Side-chain changes in a nanobody directed at a Schaalia ASCH domain-containing protein

Target, an ASCH domain-containing protein from Schaalia: MEKGNDCPVEKQSQLKALTVRQPWAYLIMRGLKKVENRSWKPTLQVGERFVIHAGYGNAKWPDRIPEPLRHEVPKNVAHGAALGTVRLASVHEAGVECGEECDVFGSPDYRYHWVLDDPQLFASPILMKGALRLWDFTEE

Starting nanobody (VHH): EVQLVESGGGLVQAGGSLRLSCVASGIISNSRAMAWYRQPPGNERDWVATIWRDEIYYADSVKGRFTVSRDNAKNTLYLQMNSLEPEDTATYYCWDFRSQIWGQGTLVTVSS

A model of the two together, with the target as the first chain:
């Protein structure tokens, strides 16, 4: 009665990942930070999902961001771990194209703003090393 | 082009009150982040308060004494300043996060 269709091997779509310094990775996954600041355009399609990976480094808070917002970040945020996925909603040059998603966390010092939405956390952080730019996320 | 014009500054006795206004050329929406800063004589510009979405954030030095509000129909951001102290003497500036512009400022002098 056994058929050759038992347990077929399926290939999983390859997700890209971006390594982001804390606390920005945490704030993105909370949906509070809706923009990622980069000097380069992503090689992602609009609407594509990608992984947010929290690097080992910590960002310095810019003076323009109200100090009480730092209290939104727990002291023990994950580092060296993939946190979940987010959707690339759009990409624009900083400046006249900015909308409300860029208020507070959008930086004029970076040429491009990547608008992000629909963060979805993994059940738990996945410990792994990051890499520069967009890299291939592979679960092992 | 967005322009910001502050008004309502003046001379007031310690313990008094003033209301500052910042009128924007353009539409101020509920989600638009705006802030008040102040520059005391001979000092750097200090953050006072920020309104962003439905939240208002205050510097510790003004919390409980200053209140921010806005009227979207009038494109105006307000700063109500109560229980003024001589240390509140400064030129007060309005800031718009989206356009990244400052107003020209309005001077507040609090005498003892």
């Amino acid at each position: 009665m056994e058929k050759g269709n038992d347990c077929p091997v399926e290939k999983q779509s390859q997700l890209k990942a971006l390594t982001v310094r804390q606390p920005w990775a945490y704030l993105i996954m909370r949906g509070l930070k809706k923009v990622e600041n980069r000097s380069w355009k992503p090689t992602l399609q609009v609407g594509e999902r990608f992984v947010i990976h929290a690097g080992y480094g910590n960002a310095k808070w810019p003076d323009r961001i109200p100090e009480p917002l730092r209290h939104e970040v727990p002291k023990n945020v994950a580092h060296g771990a993939a946190l979940g996925t987010v959707r690339l909603a759009s990409v624009h040059e900083a400046g006249v194209e900015c909308g409300e998603e860029c208020d507070v966390f959008g930086s004029p010092d970076y040429r491009y703003h990547w608008v992000l939405d629909d963060p979805q956390l993994f059940a738990s952080p996945i410990l792994m090393k990051g890499a520069l730019r967009l890299w291939d996320f592979t679960e092992e | 082009e967005v322009q910001l014009v502050e008004s309502g500054g003046g001379l007031v006795q310690a313990g008094g009150s003033l209301r500052l206004s910042c009128v924007a050329s353009g539409i101020i929406s509920n989600s638009r982040a705006m802030a008040w800063y102040r520059q005391p004589p001979g000092n750097e510009r200090d953050w006072v308060a920020t309104i962003w979405r439905d939240e208002i954030y205050y510097a510790d030095s003004v919390k409980g004494r200053f209140t921010v509000s806005r009227d979207n129909a009038k494109n105006t951001l307000y700063l109500q300043m109560n229980s003024l102290e001589p240390e509140d003497t400064a030129t007060y500036y309005c800031w718009d996060f989206r356009s990244q512009i400052w107003g020209q400022g309005t001077l507040v002098t609090v005498s003892s």

The target site combines a nonpolar patch (L32, P66, P68, L69, V104, F105) with acidic loop residues E100 and D103. The binder covers the patch mainly with CDR2 and framework W47, and meets the acids with CDR1 and CDR3. Numbering is sequential along each chain and follows no antibody scheme. All structures and binding effects described here are computed predictions, not experimental measurements. Each step modifies the current lead, initially the starting nanobody.

Step 1. The Y57S+R98K variant is predicted to be a far weaker binder than the current lead. Binder Y57 lies against target P66, P68 and L69, while binder R98 lines target C98, G99 and E100 and forms a salt bridge with D103. The variant cannot be placed reliably. Serine removes the ring and lysine reshapes the charged group, so either could be responsible.

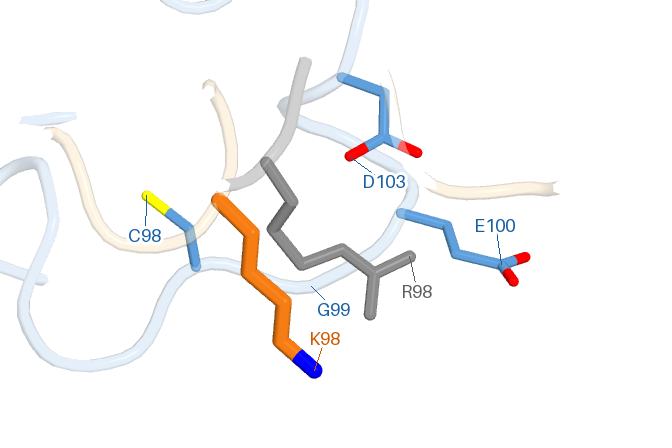
R98K near target C98, G99, E100 and D103, with the old side chain gray, the new one orange and target residues blue. Dashes in these pictures mark polar contacts in a single prediction; the discussion ignores those that don't recur across predictions.

Step 2. The W52L+F97W variant looks, in the model, like a much worse binder than the current lead. Binder W52 spans target L32, L69, V104 and F105, and binder F97 touches V104. No dependable pose emerges. Leucine may cover too little of the patch, or tryptophan may crowd position 97.

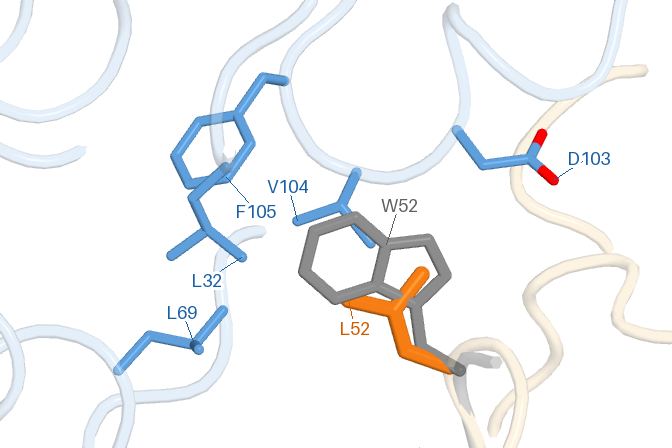
W52L laid onto the earlier pose, with target L32, L69, V104 and F105.

Step 3. The computed interface for Y58W+F97W is likely worse than that of the current lead. Binder Y58 only grazes target P68, whereas F97 rests on target V104. Both rings grow, but the new contacts are uncertain and cannot explain the loss.

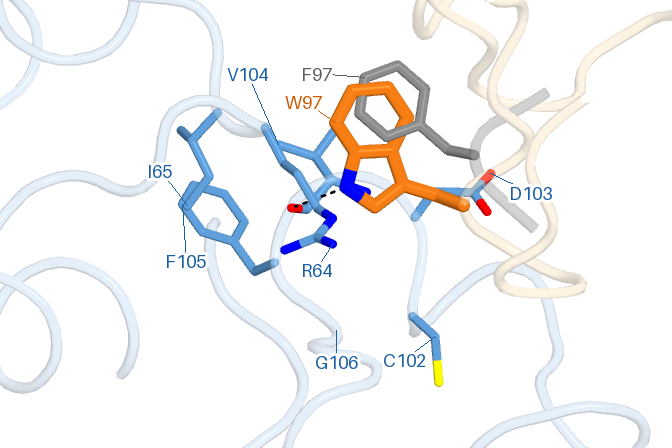
F97W beside target R64, I65, D103 and V104.

Step 4. The A33Q+Y57D variant is expected to bind far less strongly. Binder A33 sits against target D103 and hydrogen-bonds to it through the backbone. The variant has no clear binding mode. Glutamine may be too bulky here, and aspartate replaces the Y57 ring with a charge facing nonpolar residues.

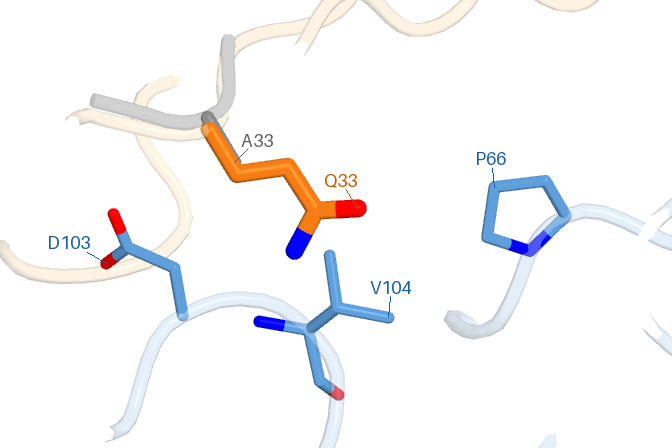
A33Q laid onto the earlier pose, with target P66, D103 and V104.

Step 5. With S31L+A33P, the nanobody is predicted to bind much more loosely. Leucine cannot make the side-chain hydrogen bond that serine offers target E100, and proline removes the backbone NH of binder A33 beside target D103. Lost polar anchoring is plausible, although the pose is unresolved.

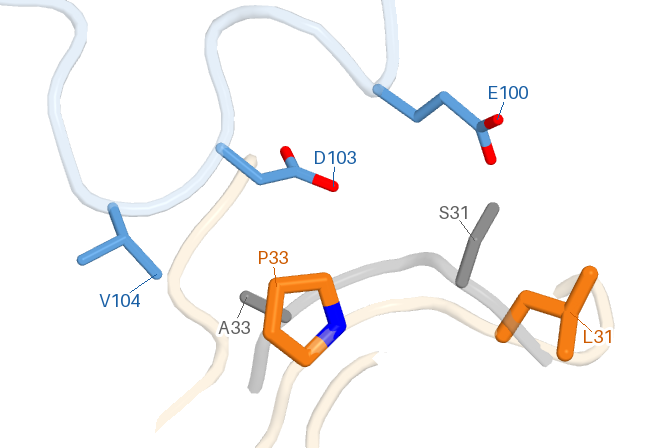
S31L+A33P with target E100, D103 and V104.

Step 6. Under I56T+F97Y, the modelled interface becomes weaker. Binder Y97 keeps target V104, reaches P66 and hydrogen-bonds to the R64 backbone. Binder position 56 has no stable target contact before or after, so the contacts do not explain the decline.

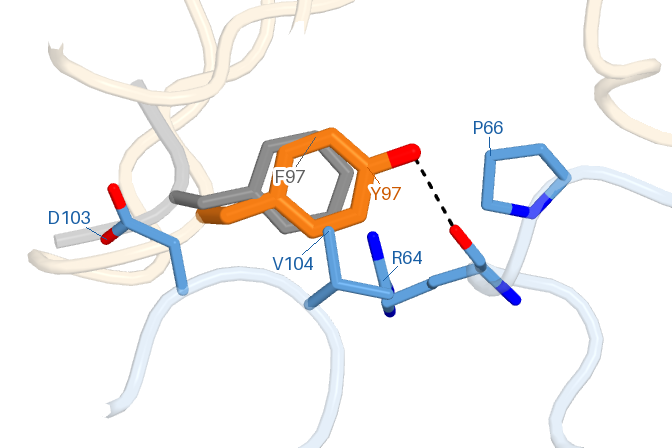
F97Y with target R64, P66, D103 and V104.

Step 7. The R53I+F97I variant is predicted to be a far weaker binder than the current lead. Binder R53 lies near the like-charged target K34, yet the variant lacking that charge finds no reliable pose. Any relief may be outweighed by losing the arginine's reach or the ring against target V104.

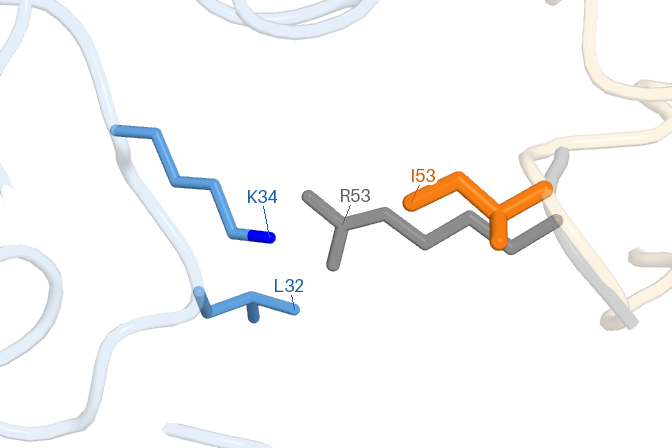
R53I laid onto the earlier pose, with target L32 and K34.

Step 8. The A33P+T50L variant looks like a much worse binder in the model. Its placement is uncertain. Proline again alters the backbone facing target D103, while leucine may overfill the space where binder T50 meets target P66.

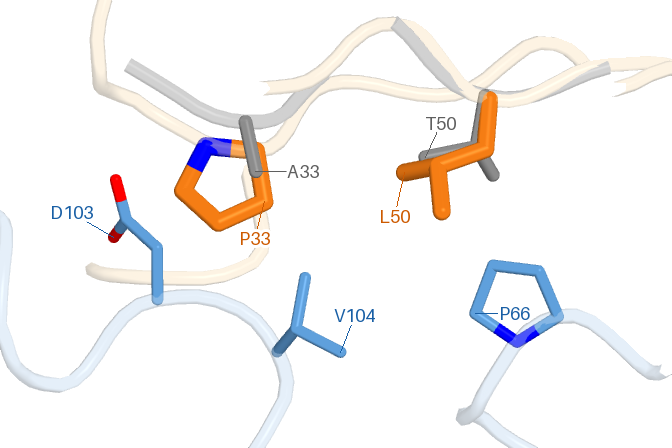
A33P+T50L laid onto the earlier pose, with target P66, D103 and V104.

Step 9. The computed interface for R32S+F97R is likely far worse than that of the current lead. Binder R32 only brushes target D103, and F97 covers V104. The new contacts are unresolved, but arginine at 97 would put a charge against that nonpolar side chain.

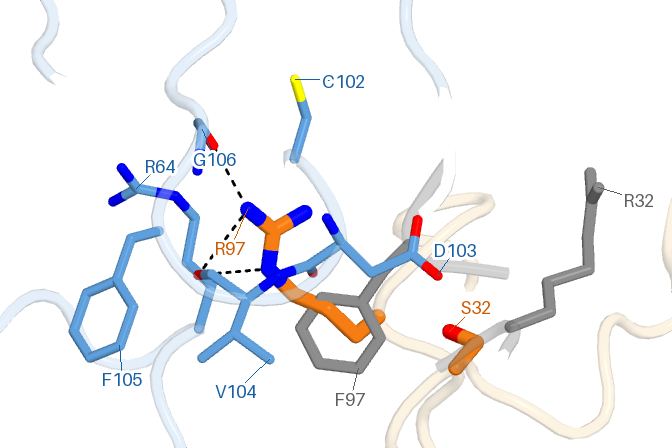
R32S+F97R with target R64, D103, V104 and F105.

Step 10. The S31R+Q100K variant is expected to bind more strongly, and becomes the current lead. Binder R31 replaces the serine's hydrogen bond with packing and a salt bridge to target E100, while binder K100 retains contact with target P108. Elsewhere, binder Y37 reaches target R64, W47 reaches target E67, and R53 hydrogen-bonds to the backbone of target L32, which W52 no longer touches. Charge pairing plausibly drives the gain, although neither change is tested alone.

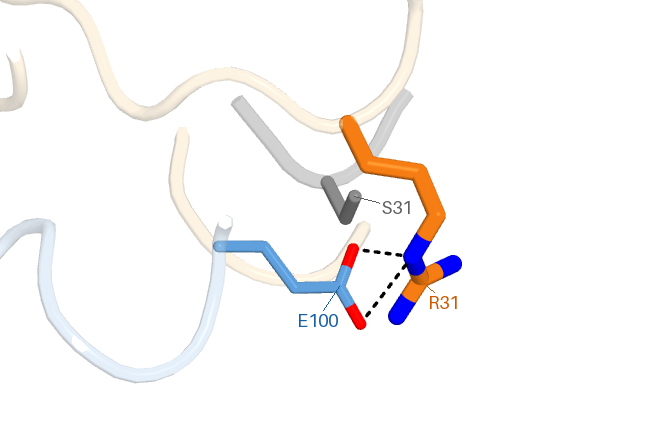
S31R with target E100.

Step 11. With R32K+A33K, the nanobody is predicted to bind much more loosely. No trustworthy pose results. Binder position 32 keeps its charge and had little contact to lose. Lysine at 33 may not fit where alanine meets target D103, despite the complementary charge.

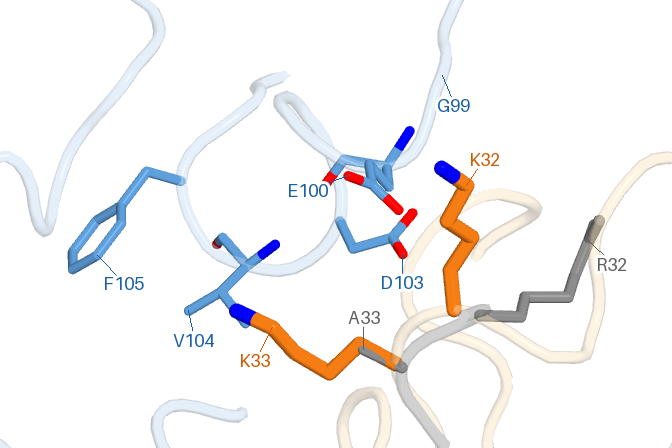
R32K+A33K laid onto the earlier pose, with target E100, D103 and V104.

Step 12. Under T50D+W52V, the modelled interface becomes far weaker. Binder D50 keeps target P66 and hydrogen-bonds to the E67 backbone, but V52 touches only P66, giving up target L69, V104 and F105. The binder shifts: its R53 leaves target L32 for a salt bridge with E100, and its Y57 loses P66. The new polar bonds apparently cannot replace broad aromatic packing.

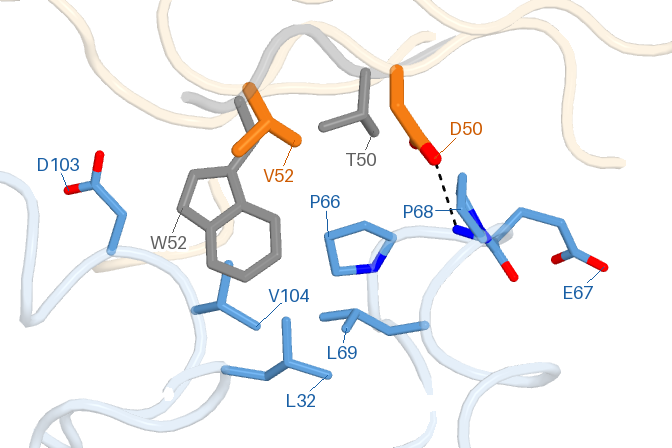
T50D+W52V with target L32, P66, E67, L69 and V104.

Step 13. The M34L+F97Y variant is predicted to be a stronger binder than the current lead, and replaces it. Binder F97 by now lies against target R64, D103 and V104. Tyrosine keeps the latter two and hydrogen-bonds to the R64 backbone, while binder W52 regains target L32. Binder position 34 makes no lasting target contact with either side chain. Because F97Y also appears in the weaker step 6 variant, the difference may lie in the accompanying change or the S31R+Q100K background.

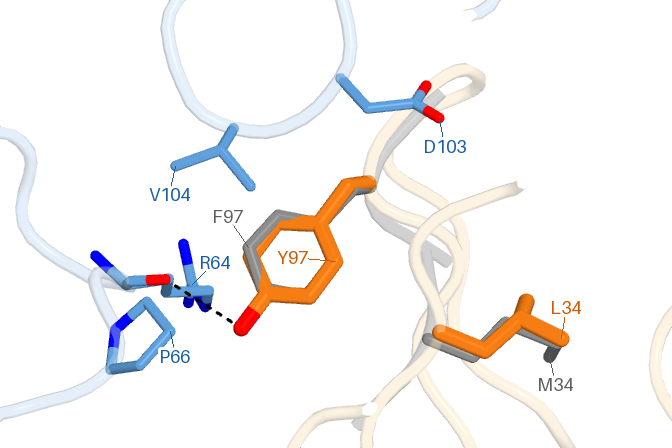
M34L+F97Y with target R64, P66, D103 and V104.

Step 14. The T50S+Y58R variant looks, in the model, like a worse binder than the current lead. Binder S50 still meets target P66, but R58 loses the faint contact with target P68, and W52 releases target L32. Looser packing around CDR2 may account for the result.

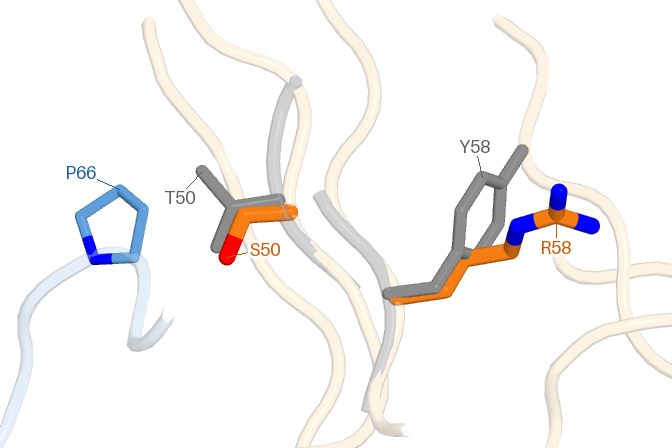
T50S+Y58R with target P66.

Step 15. The computed interface for Y57P+Y97G is likely far worse than that of the current lead. Binder P57 keeps target P68 but loses P66 and L69. Binder G97 trades the tyrosine's packing and hydrogen bond for a main-chain bond with target V104. Binder Y37 and W52 also lose target R64 and L32, respectively. A new bond from binder K100 to the target G106 backbone apparently cannot offset the missing rings.

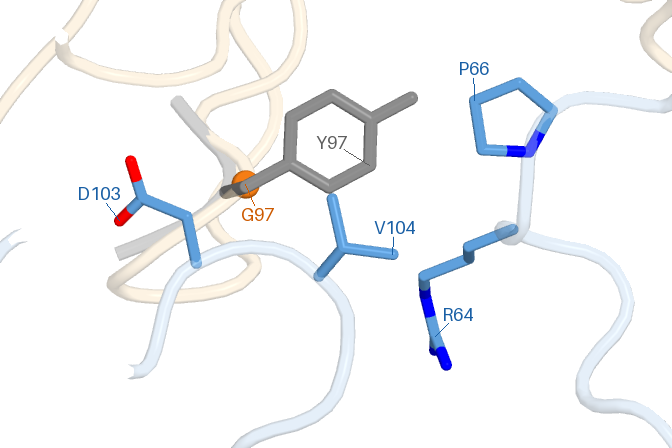
Y97G with target R64, P66, D103 and V104.

The best design carries S31R+M34L+F97Y+Q100K, from steps 10 and 13. It is predicted to bind far better than the starting nanobody, with moderate confidence in the modelled interface.

Final nanobody: EVQLVESGGGLVQAGGSLRLSCVASGIISNRRALAWYRQPPGNERDWVATIWRDEIYYADSVKGRFTVSRDNAKNTLYLQMNSLEPEDTATYYCWDYRSKIWGQGTLVTVSS

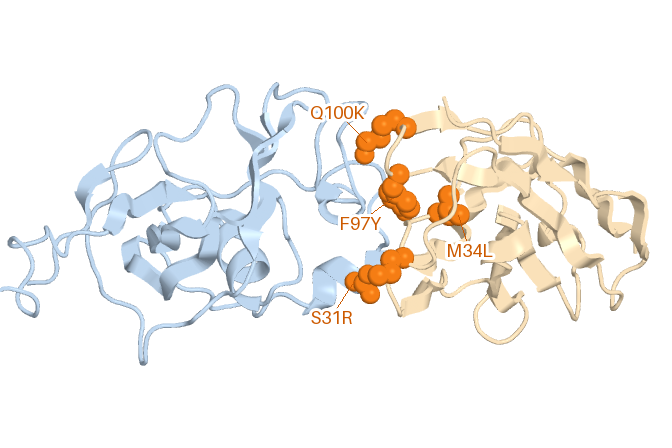
The final complex, with the target pale blue, the binder pale orange and changed side chains as orange spheres.

The predictions favor a binder that covers the target's nonpolar patch with aromatic W47, W52 and Y57, and pairs arginines at 31 and 98 with target E100 and D103, respectively. They favor compact A33, with its backbone free to bond to target D103, and T50 against target P66. Binder position 97 suits a single aromatic ring on target V104, and tyrosine there also reaches the R64 backbone. They disfavor removing the rings at 52, 57 or 97, placing tryptophan at 97, and putting proline or long side chains at 33. Since all changes come in pairs, these single-position preferences remain inferences.